The target is the KTSC domain-containing protein from Scalindua, and the binder is an antibody Fv with a heavy chain (HC) and a light chain (LC), each numbered sequentially from its first residue.

Target: MKTCNITDFMGIITPWLSSDYLRRVYKDDKGHLLLEFRDGVKDVYQIEDCTDEQLKEVLVGFKEKGIQVEE

Starting antibody: VH: QVQLVESGGGVVQPGRSLRLSCAASGFTEDRSHMHWVRQAPGKGLEWVAVISWSGRKKSYIESVKGRFTISRDNSKNTLYLQMNSLRVEDTAVYYCALQSFNYKYTLSNWGQGTLVTVSS VL: DVVMTQSPLSLAVTLGQPASISCRSTQSLRLFGLFNQLNWFQQRPGQSPRRLIYKASDRDSGVPDRFSGSESGTDFTLKISRVEAEDVGLYYCMQSLQVPYTFGQGTKVEIK

Backbone model:
Amino acid sequence: MKTCNITDFMGIITPWLSSDYLRRVYKDDKGHLLLEFRDGVKDVYQIEDCTDEQLKEVLVGFKEKGIQVEE
Amino acid sequence: QVQLVESGGGVVQPGRSLRLSCAASGFTEDRSHMHWVRQAPGKGLEWVAVISWSGRKKSYIESVKGRFTISRDNSKNTLYLQMNSLRVEDTAVYYCALQSFNYKYTLSNWGQGTLVTVSS
Amino acid sequence: DVVMTQSPLSLAVTLGQPASISCRSTQSLRLFGLFNQLNWFQQRPGQSPRRLIYKASDRDSGVPDRFSGSESGTDFTLKISRVEAEDVGLYYCMQSLQVPYTFGQGTKVEIK
Repeated sequence: MKTCNITDFMGIITPWLSSDYLRRVYKDDKGHLLLEFRDGVKDVYQIEDCTDEQLKEVLVGFKEKGIQVEE
Repeated sequence: QVQLVESGGGVVQPGRSLRLSCAASGFTEDRSHMHWVRQAPGKGLEWVAVISWSGRKKSYIESVKGRFTISRDNSKNTLYLQMNSLRVEDTAVYYCALQSFNYKYTLSNWGQGTLVTVSS
Repeated sequence: DVVMTQSPLSLAVTLGQPASISCRSTQSLRLFGLFNQLNWFQQRPGQSPRRLIYKASDRDSGVPDRFSGSESGTDFTLKISRVEAEDVGLYYCMQSLQVPYTFGQGTKVEIK
């Protein structure tokens, strides 16, 4: 699990931000963001400075890229 | 202090191969992606490829797909670029660059570059 | 691919005077509708690139405050408030919204 701010999260994910790499994204019961890749790798993030509205925008953004979002 | 040092450049004929290395040191244990960026003599910067920290995910510019392979050996903290079927248009200084949580966004740290010249 | 277009491509400035470099993208660079994924790099003669600005306007640590970045829609500007001799070199914008990452053509800054 990676603990980060929203700026660092946005920077690190951009190379893989497409349905070619990501199978689905979801939140766990502790509010962590889980990225499941098509190669079986799962990344877990805790974004410390993310407002509720920013997190909603992140999830919408994944959906707009055609990535399955659960929750 | 993060240090990135490229090596393996040289002069080769079209159609030949070279392997570039980038030795990395001074990392924290945090995960990092690594990139190759090139600059033809007297020209601008061109992003070439990225590899994820685990080495499992890779992306390339279209002009090098099928010819170049990015890889890494985390036990040696070394990034590689295997360049096959080299063309004159691949002539450039090749830089490695870092993308890490600790260094905000991408391409935060750069090596000093290694020159690849492809000519008859 | 996202195309980045810089202007001017060459800029001669008197020491102590301001300089301004523009960069335009063919699409919005806002990731998730939040922050612009726009970076500025400096390449001094004979050196490798150095990042100056990320997130369109955030200075990297150790970058002098005479450098500033701004944004308006898809237009981005790098300003040097008072050009110093050490500021000679090439300047590039780069989008990091999506691969392939793409650079502007570069702007050569020199002292006249």

All structures and binding effects reported here were computed with a model; none was measured.

The HC H33K mutant changed a residue in CDR-H1. Binding strength for this variant was predicted to be far lower than for the parent sequence, which was therefore retained. H33 hydrogen-bonded to the backbone of target I12 and to target W16, and lay against I12, P15 and W16. K33 kept all of these modelled contacts except the hydrogen bond to W16. The replacement also put a flexible, positively charged chain in place of an aromatic ring among largely nonpolar neighbors, which may account for the loss.

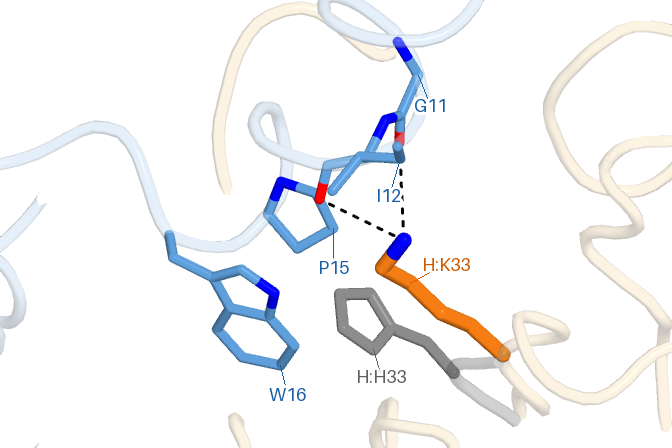
Close-up of HC H33K, with the old side chain in gray, the new one in orange and target residues G11, I12, P15 and W16 in blue. In every panel, a dashed line is a polar contact in that particular model; the text follows the consensus of the predictions, so the two can differ.

The next mutant combined two CDR-H2 replacements, HC S52P and HC R56Y. The likely effect of the pair, as predicted, was that binding got much weaker, and neither was kept. In the parent sequence, S52 touched target W16, while R56 formed a salt bridge with target D39 and a hydrogen bond to its backbone. The model could place neither new side chain with confidence. Tyrosine has no positive charge to pair with D39, which probably contributed, but the two effects cannot be separated.

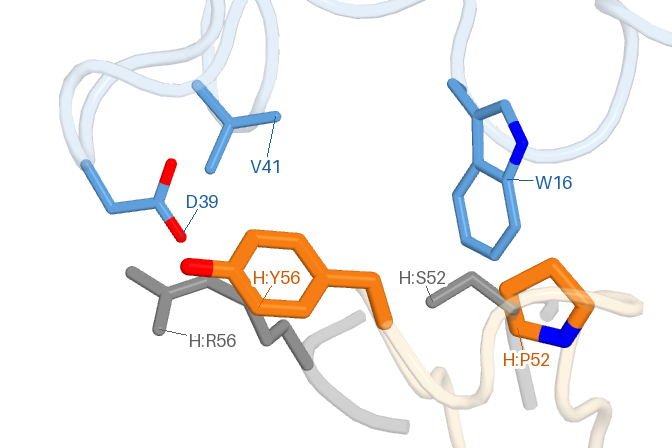
Close-up of HC S52P and HC R56Y, with target residues W16, D39 and V41.

The LC F32Y mutant altered a phenylalanine in CDR-L1. As a variant of the parent sequence, it was predicted to be a much weaker binder of the target, so F32 stayed. F32 was surrounded by target F9, M10, I13, L17, V58, G61 and F62, an almost entirely nonpolar group. The position of Y32 was uncertain in the model. Tyrosine keeps the aromatic ring but adds a polar hydroxyl, which was probably unwelcome in such surroundings.

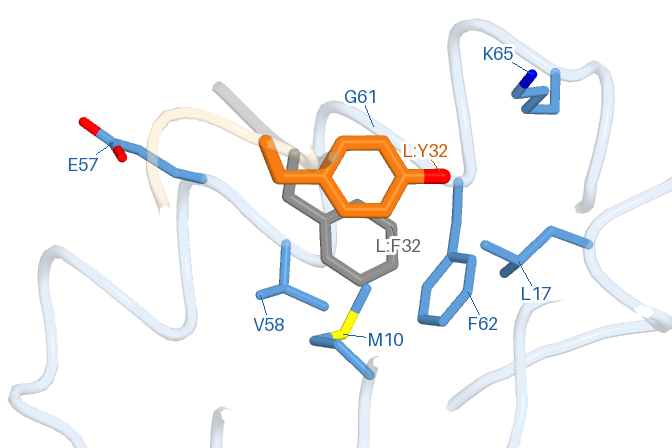
Close-up of LC F32Y, with target residues M10, L17, E57, V58, G61, F62 and K65.

Another double mutant paired LC K55R in CDR-L2 with LC S96Q in CDR-L3. Assuming the binder acquired both, the complex with the target was predicted to be about as stable as before, and the parent sequence was left unchanged. K55 hydrogen-bonded to target T7 and rested against it; R55 kept only the second contact. The backbone hydrogen bond from S96 to target T14 gave way to a marginal contact from Q96. HC H33 also lost its hydrogen bond to W16. These modelled losses had no visible cost, which suggests that none of them was critical, although opposing effects within the pair could have cancelled.

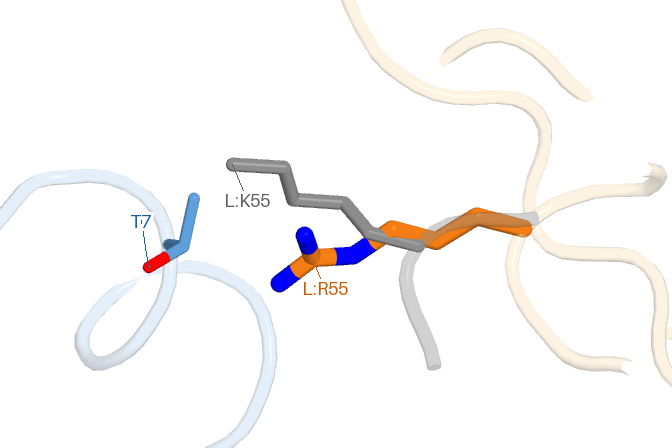
Close-up of LC K55R, with target residue T7.

The LC F32M mutant returned to the CDR-L1 phenylalanine. Computed for F32M was much weaker binding to the target, and the parent sequence was retained. The aromatic side chain that had filled the space between M10, I13, L17, V58 and F62 of the target was replaced by a flexible one with no reliable modelled position. Methionine is also nonpolar, so greasy character alone was apparently not enough here; the lost aromatic ring is the likelier reason.

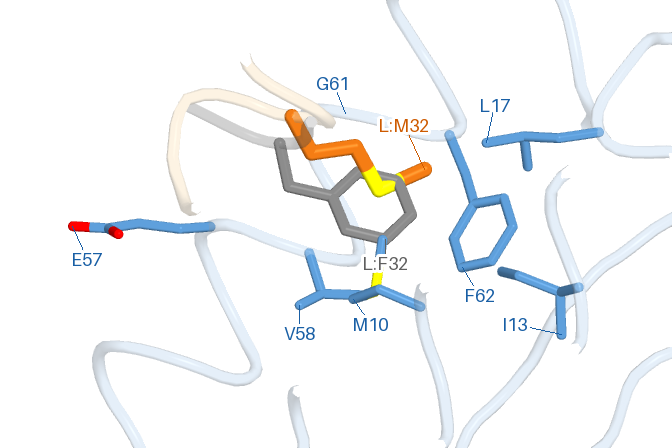
Close-up of LC F32M, with target residues M10, I13, L17, E57, V58, G61 and F62.

Two replacements were then made together, HC Y105M in CDR-H3 and LC F32K in CDR-L1. Binding strength for the double mutant was predicted to be lower than for the parent sequence, and both were dropped. Y105 had lain against target T7 and G11, whereas M105 made only slight contact with G11. K32 gave up the nonpolar neighbors of F32 and formed a salt bridge with target E64 instead. In CDR-H2, the salt bridge of R56 shifted from target D39 to D43, and K57 gained one with D39. The new charge pairs evidently did not compensate, perhaps because K32 left a nonpolar site unfilled, but the share of each replacement is unknown.

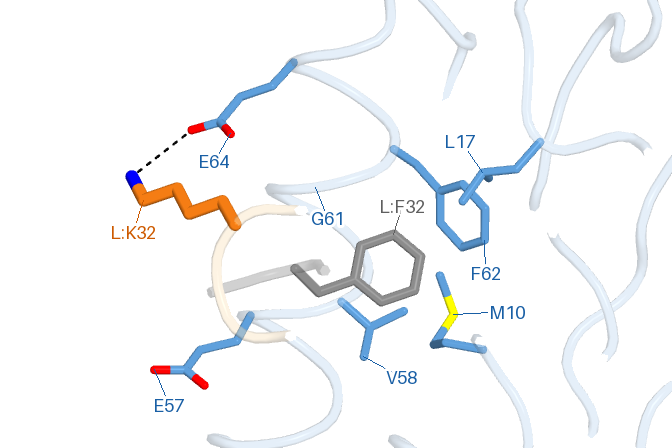
Close-up of LC F32K, with target residues M10, L17, E57, V58, G61, F62 and E64.

The HC K57R mutant exchanged one positively charged CDR-H2 residue for another. Its likely effect was that binding got stronger, according to the prediction, and R57 was carried into the parent sequence. K57 had packed against target W16, Y21 and F37. R57 kept all three contacts and added a salt bridge with target D39, a plausible source of the gain. HC Q99 also came to rest against target P15.

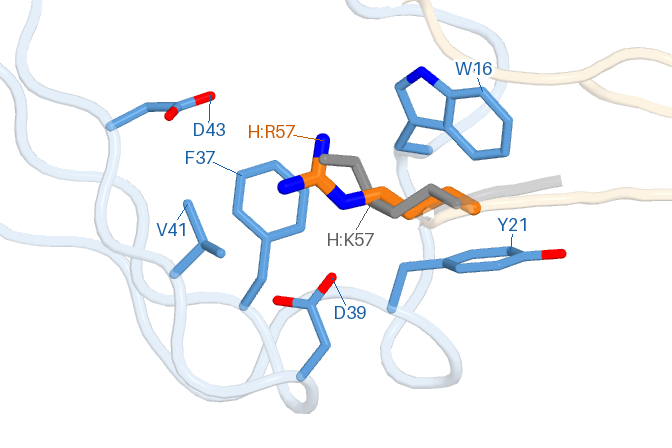
Close-up of HC K57R, with target residues W16, Y21, F37, D39, V41 and D43.

The HC W53Y mutant replaced one aromatic CDR-H2 residue with another. As a variant of the parent sequence, it was predicted to be about as effective a binder of the target, and W53 was kept for the time being. W53 had touched target I12; Y53 instead hydrogen-bonded to target D43. Meanwhile, HC R56 lost its salt bridge with D39, and both H33 and Q99 lost contact with P15. The new polar contact may have been offset by these losses.

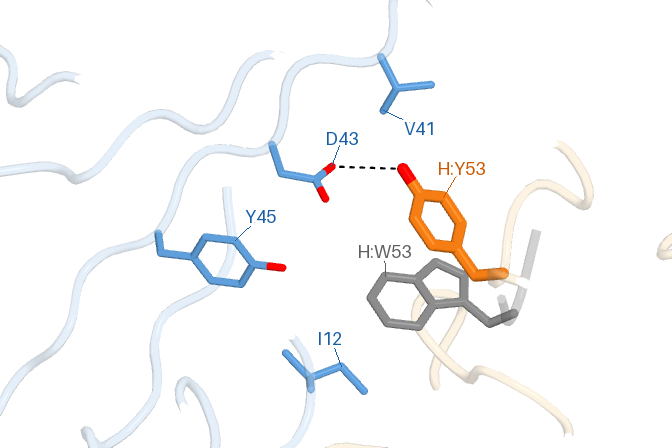
Close-up of HC W53Y, with target residues I12, V41, D43 and Y45.

The same W53Y replacement was next combined with HC R56K, also in CDR-H2. Assuming the binder acquired both, the complex with the target was predicted to be more stable, and Y53 and K56 joined R57 in the parent sequence. Y53 hydrogen-bonded to target D43 and packed against it. K56 kept contact with D39 and V41 but lost the salt bridge and hydrogen bond that R56 had made with D39. Since W53Y alone had been level, R56K probably mattered, either by itself or through its pairing with Y53. It was not tested alone, and the contacts at position 56 do not explain the gain.

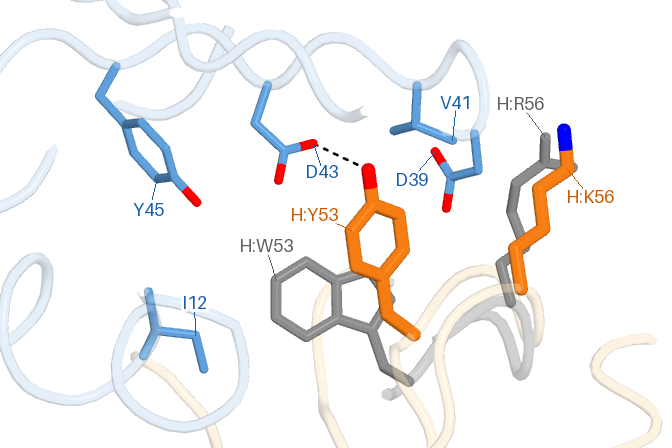
Close-up of HC W53Y and HC R56K, with target residues I12, D39, V41, D43 and Y45.

The HC F101I mutant changed a CDR-H3 residue. Computed for F101I was essentially unaltered binding to the target, and F101 was retained. The phenylalanine had touched target K2, C4, D8, I12 and Y45; the smaller isoleucine kept K2, C4 and D8. Nearby, HC Q99 reached I12 and HC N102 hydrogen-bonded to K2, while LC K55 lost its hydrogen bond to T7. Isoleucine is also nonpolar, which probably helped it to substitute.

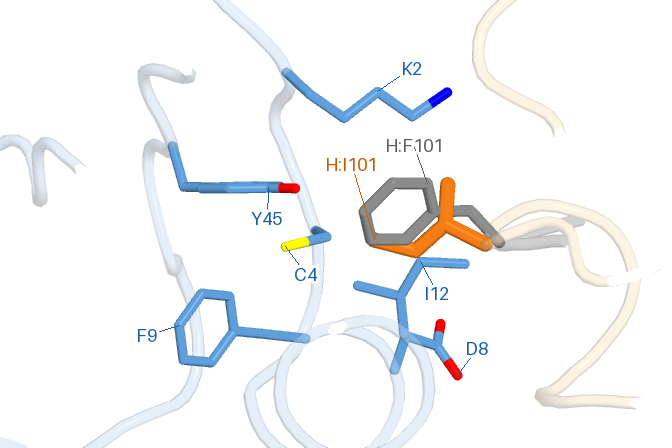
Close-up of HC F101I, with target residues K2, C4, D8, F9, I12 and Y45.

The HC S52I mutant placed a larger nonpolar residue in CDR-H2. Binding strength for this variant was predicted to be far lower than for the parent sequence, and S52 remained. I52 still touched target W16, as S52 had, so the damage appeared elsewhere: HC Y53 lost its hydrogen bond and its packing with D43, and HC H33 shifted from I12 to P15. HC R31 also moved close to target K2, which carries the same charge. The added bulk may have disturbed the surrounding contacts.

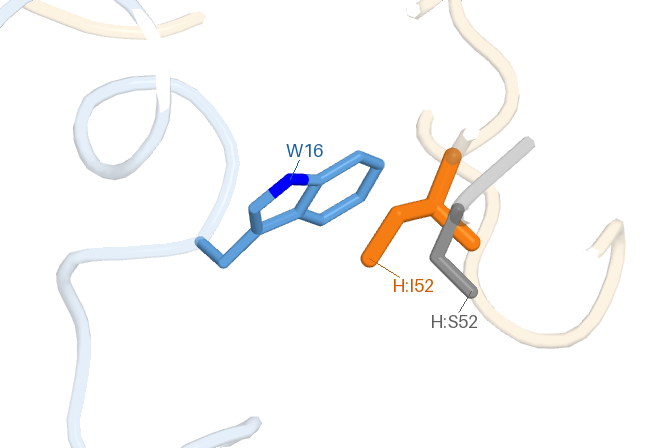
Close-up of HC S52I, with target residue W16.

The HC R57K mutant restored the starting lysine in a parent sequence that now contained Y53 and K56. The likely effect, as predicted, was that binding got much weaker, and R57 was kept. The lysine retained contact with target W16 and F37 but lost Y21 and the salt bridge with D39. Y53 and K56 also lost their packing against D43 and D39, respectively. The result agreed in direction with the earlier K57R mutant and again pointed to the D39 salt bridge as a likely contributor.

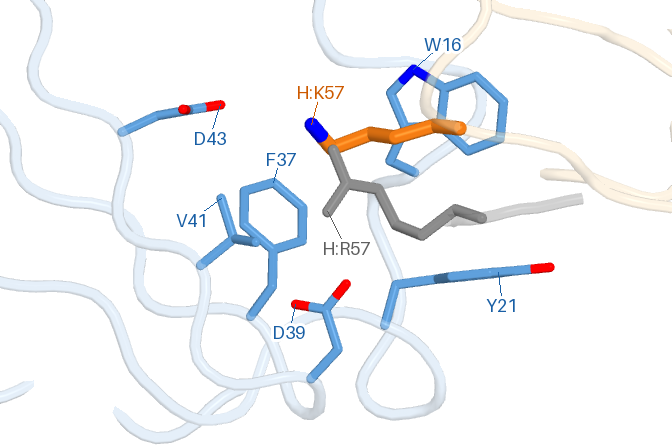
Close-up of HC R57K, with target residues W16, Y21, F37, D39, V41 and D43.

A further double mutant joined HC S52G in CDR-H2 to HC F101R in CDR-H3. As a variant of the parent sequence, it was predicted to be a weaker binder of the target, and neither replacement was adopted. G52 made little contact with target W16. R101 kept D8 but lost K2, C4, I12 and Y45. HC R31 again approached the like-charged K2. Exchanging a nonpolar ring for a charged chain near C4 and I12 was probably unfavorable, although S52G may have contributed.

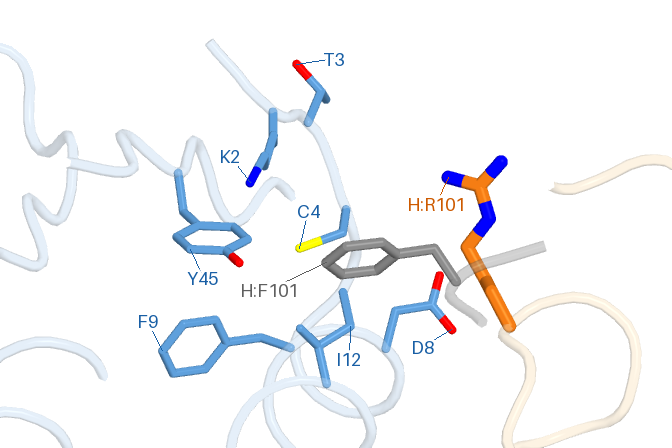
Close-up of HC F101R, with target residues K2, T3, C4, D8, F9, I12 and Y45.

The HC R57N mutant put a shorter, uncharged residue at position 57. Assuming the binder acquired R57N, the complex with the target was predicted to be less stable, and the arginine stayed. N57 still touched target W16 and Y21 but no longer reached F37 or formed the salt bridge with D39. Loss of the positive charge fits the weaker prediction. The contacts do not explain why the drop was smaller than that for lysine.

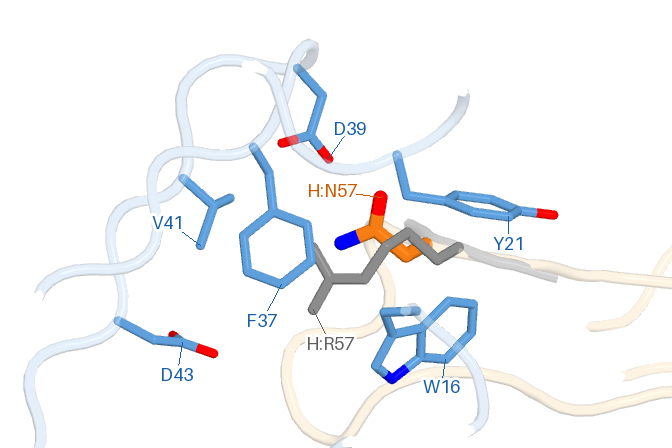
Close-up of HC R57N, with target residues W16, Y21, F37, D39, V41 and D43.

The following mutant carried HC Y53W in CDR-H2 and HC F101E in CDR-H3. Computed for the pair was weaker binding to the target, and the parent sequence was unchanged. W53 lost the hydrogen bond of Y53 to target D43 and made only faint contact with D43 and K2. E101 gained a salt bridge with K2 and kept I12, but lost C4, D8 and Y45. A negative charge near D8 may have been unfavorable, though the pair does not show which replacement did the harm.

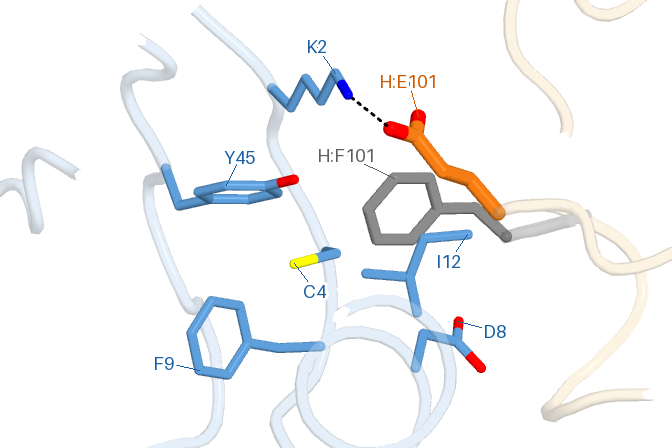
Close-up of HC F101E, with target residues K2, C4, D8, F9, I12 and Y45.

The HC K58R mutant made a charge-preserving replacement in CDR-H2. Binding strength for this variant was predicted to be about level with that of the parent sequence, and K58 was kept. The only listed contact at this position, a hydrogen bond to target Y21, came from the binder's backbone and persisted. A change of side chain would be expected to matter little to such a bond.

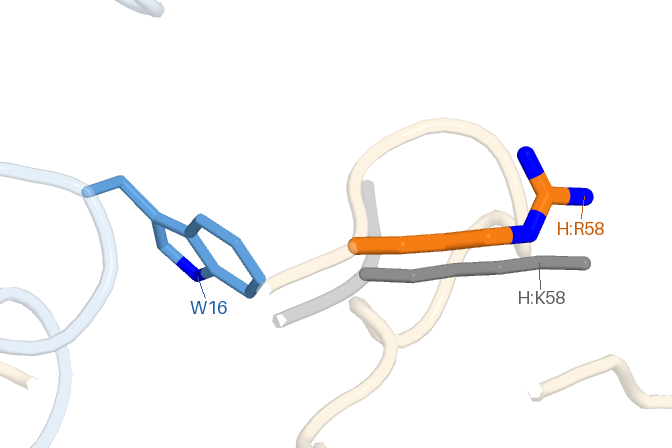
Close-up of HC K58R, with target residue W16.

HC S54N in CDR-H2 and LC K55Y in CDR-L2 were tested together. The likely effect was that binding got neither clearly stronger nor weaker, as predicted, and neither was carried forward. N54, like S54, made only marginal contact with the target. Y55 hydrogen-bonded to the backbones of target T7 and G11 and kept its packing on T7. Elsewhere, Y53 lost its packing on D43 and F101 lost Y45, which may have balanced the new contacts.

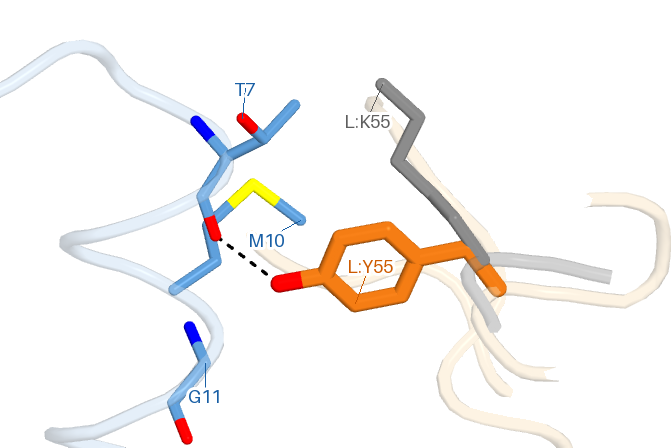
Close-up of LC K55Y, with target residues T7, M10 and G11.

The HC Q99S mutant shortened a polar side chain in CDR-H3. As a variant of the parent sequence, it was predicted to be a stronger binder of the target, and S99 was carried forward. Q99 had hydrogen-bonded to the backbone of target G11 and packed against P15, whereas S99 made no lasting contact. LC S96 and Y101 also lost their hydrogen bonds to T14. In return, HC Y53 touched I12 and LC Y54 touched T7. These modest gains do not clearly explain the improvement.

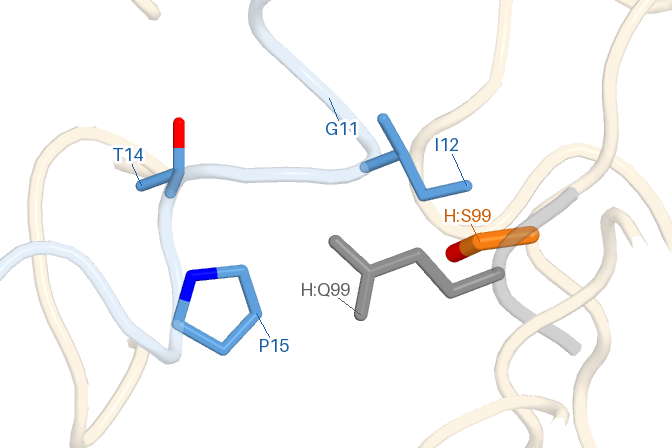
Close-up of HC Q99S, with target residues G11, I12, T14 and P15.

The best design overall therefore carried four HC replacements, W53Y, R56K, K57R and Q99S, and was predicted to bind far more strongly than the starting antibody.

Best design: VH: QVQLVESGGGVVQPGRSLRLSCAASGFTEDRSHMHWVRQAPGKGLEWVAVISYSGKRKSYIESVKGRFTISRDNSKNTLYLQMNSLRVEDTAVYYCALSSFNYKYTLSNWGQGTLVTVSS VL: DVVMTQSPLSLAVTLGQPASISCRSTQSLRLFGLFNQLNWFQQRPGQSPRRLIYKASDRDSGVPDRFSGSESGTDFTLKISRVEAEDVGLYYCMQSLQVPYTFGQGTKVEIK

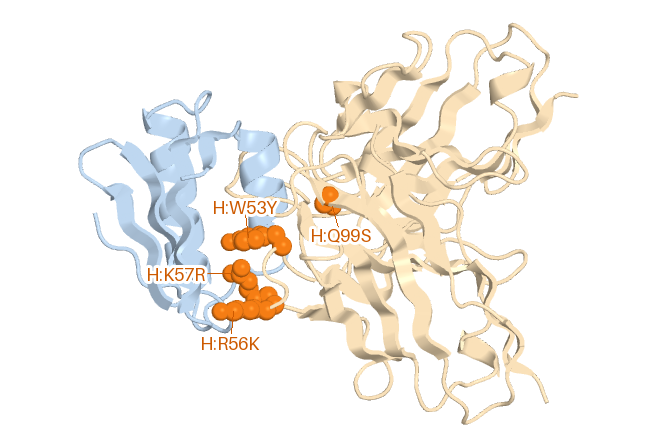
The whole final complex, with the target in pale blue, the binder in pale orange and the side chains that differ from the start as orange spheres.

Taken together, the predictions favored a binder that fills the target's nonpolar surface with well-matched side chains and places positive charge beside D39. LC position 32 called for phenylalanine among M10, I13, L17, V58 and F62. Tyrosine and methionine were each much worse there, and lysine also lost, though alongside Y105M. HC position 57 favored arginine, which touched W16, Y21 and F37 while pairing with D39; lysine and asparagine were both worse.

HC position 52, beside W16, favored serine. Isoleucine was clearly too costly, while proline and glycine failed only in combination with other replacements. HC position 33 favored histidine over lysine, the one alternative tried. HC position 101 accepted phenylalanine or isoleucine near C4. Arginine and glutamate there are best avoided, with the reservation that each was tested with a second change.

At HC position 53, tyrosine and tryptophan were level when compared directly, and tyrosine was part of the favorable pairing with K56. HC position 99 favored serine over glutamine despite the lost contacts, a reminder that contact lists alone do not settle a prediction. HC position 58 tolerated lysine or arginine, and LC position 55 appeared to tolerate lysine, arginine or tyrosine, although its replacements were tested only in pairs.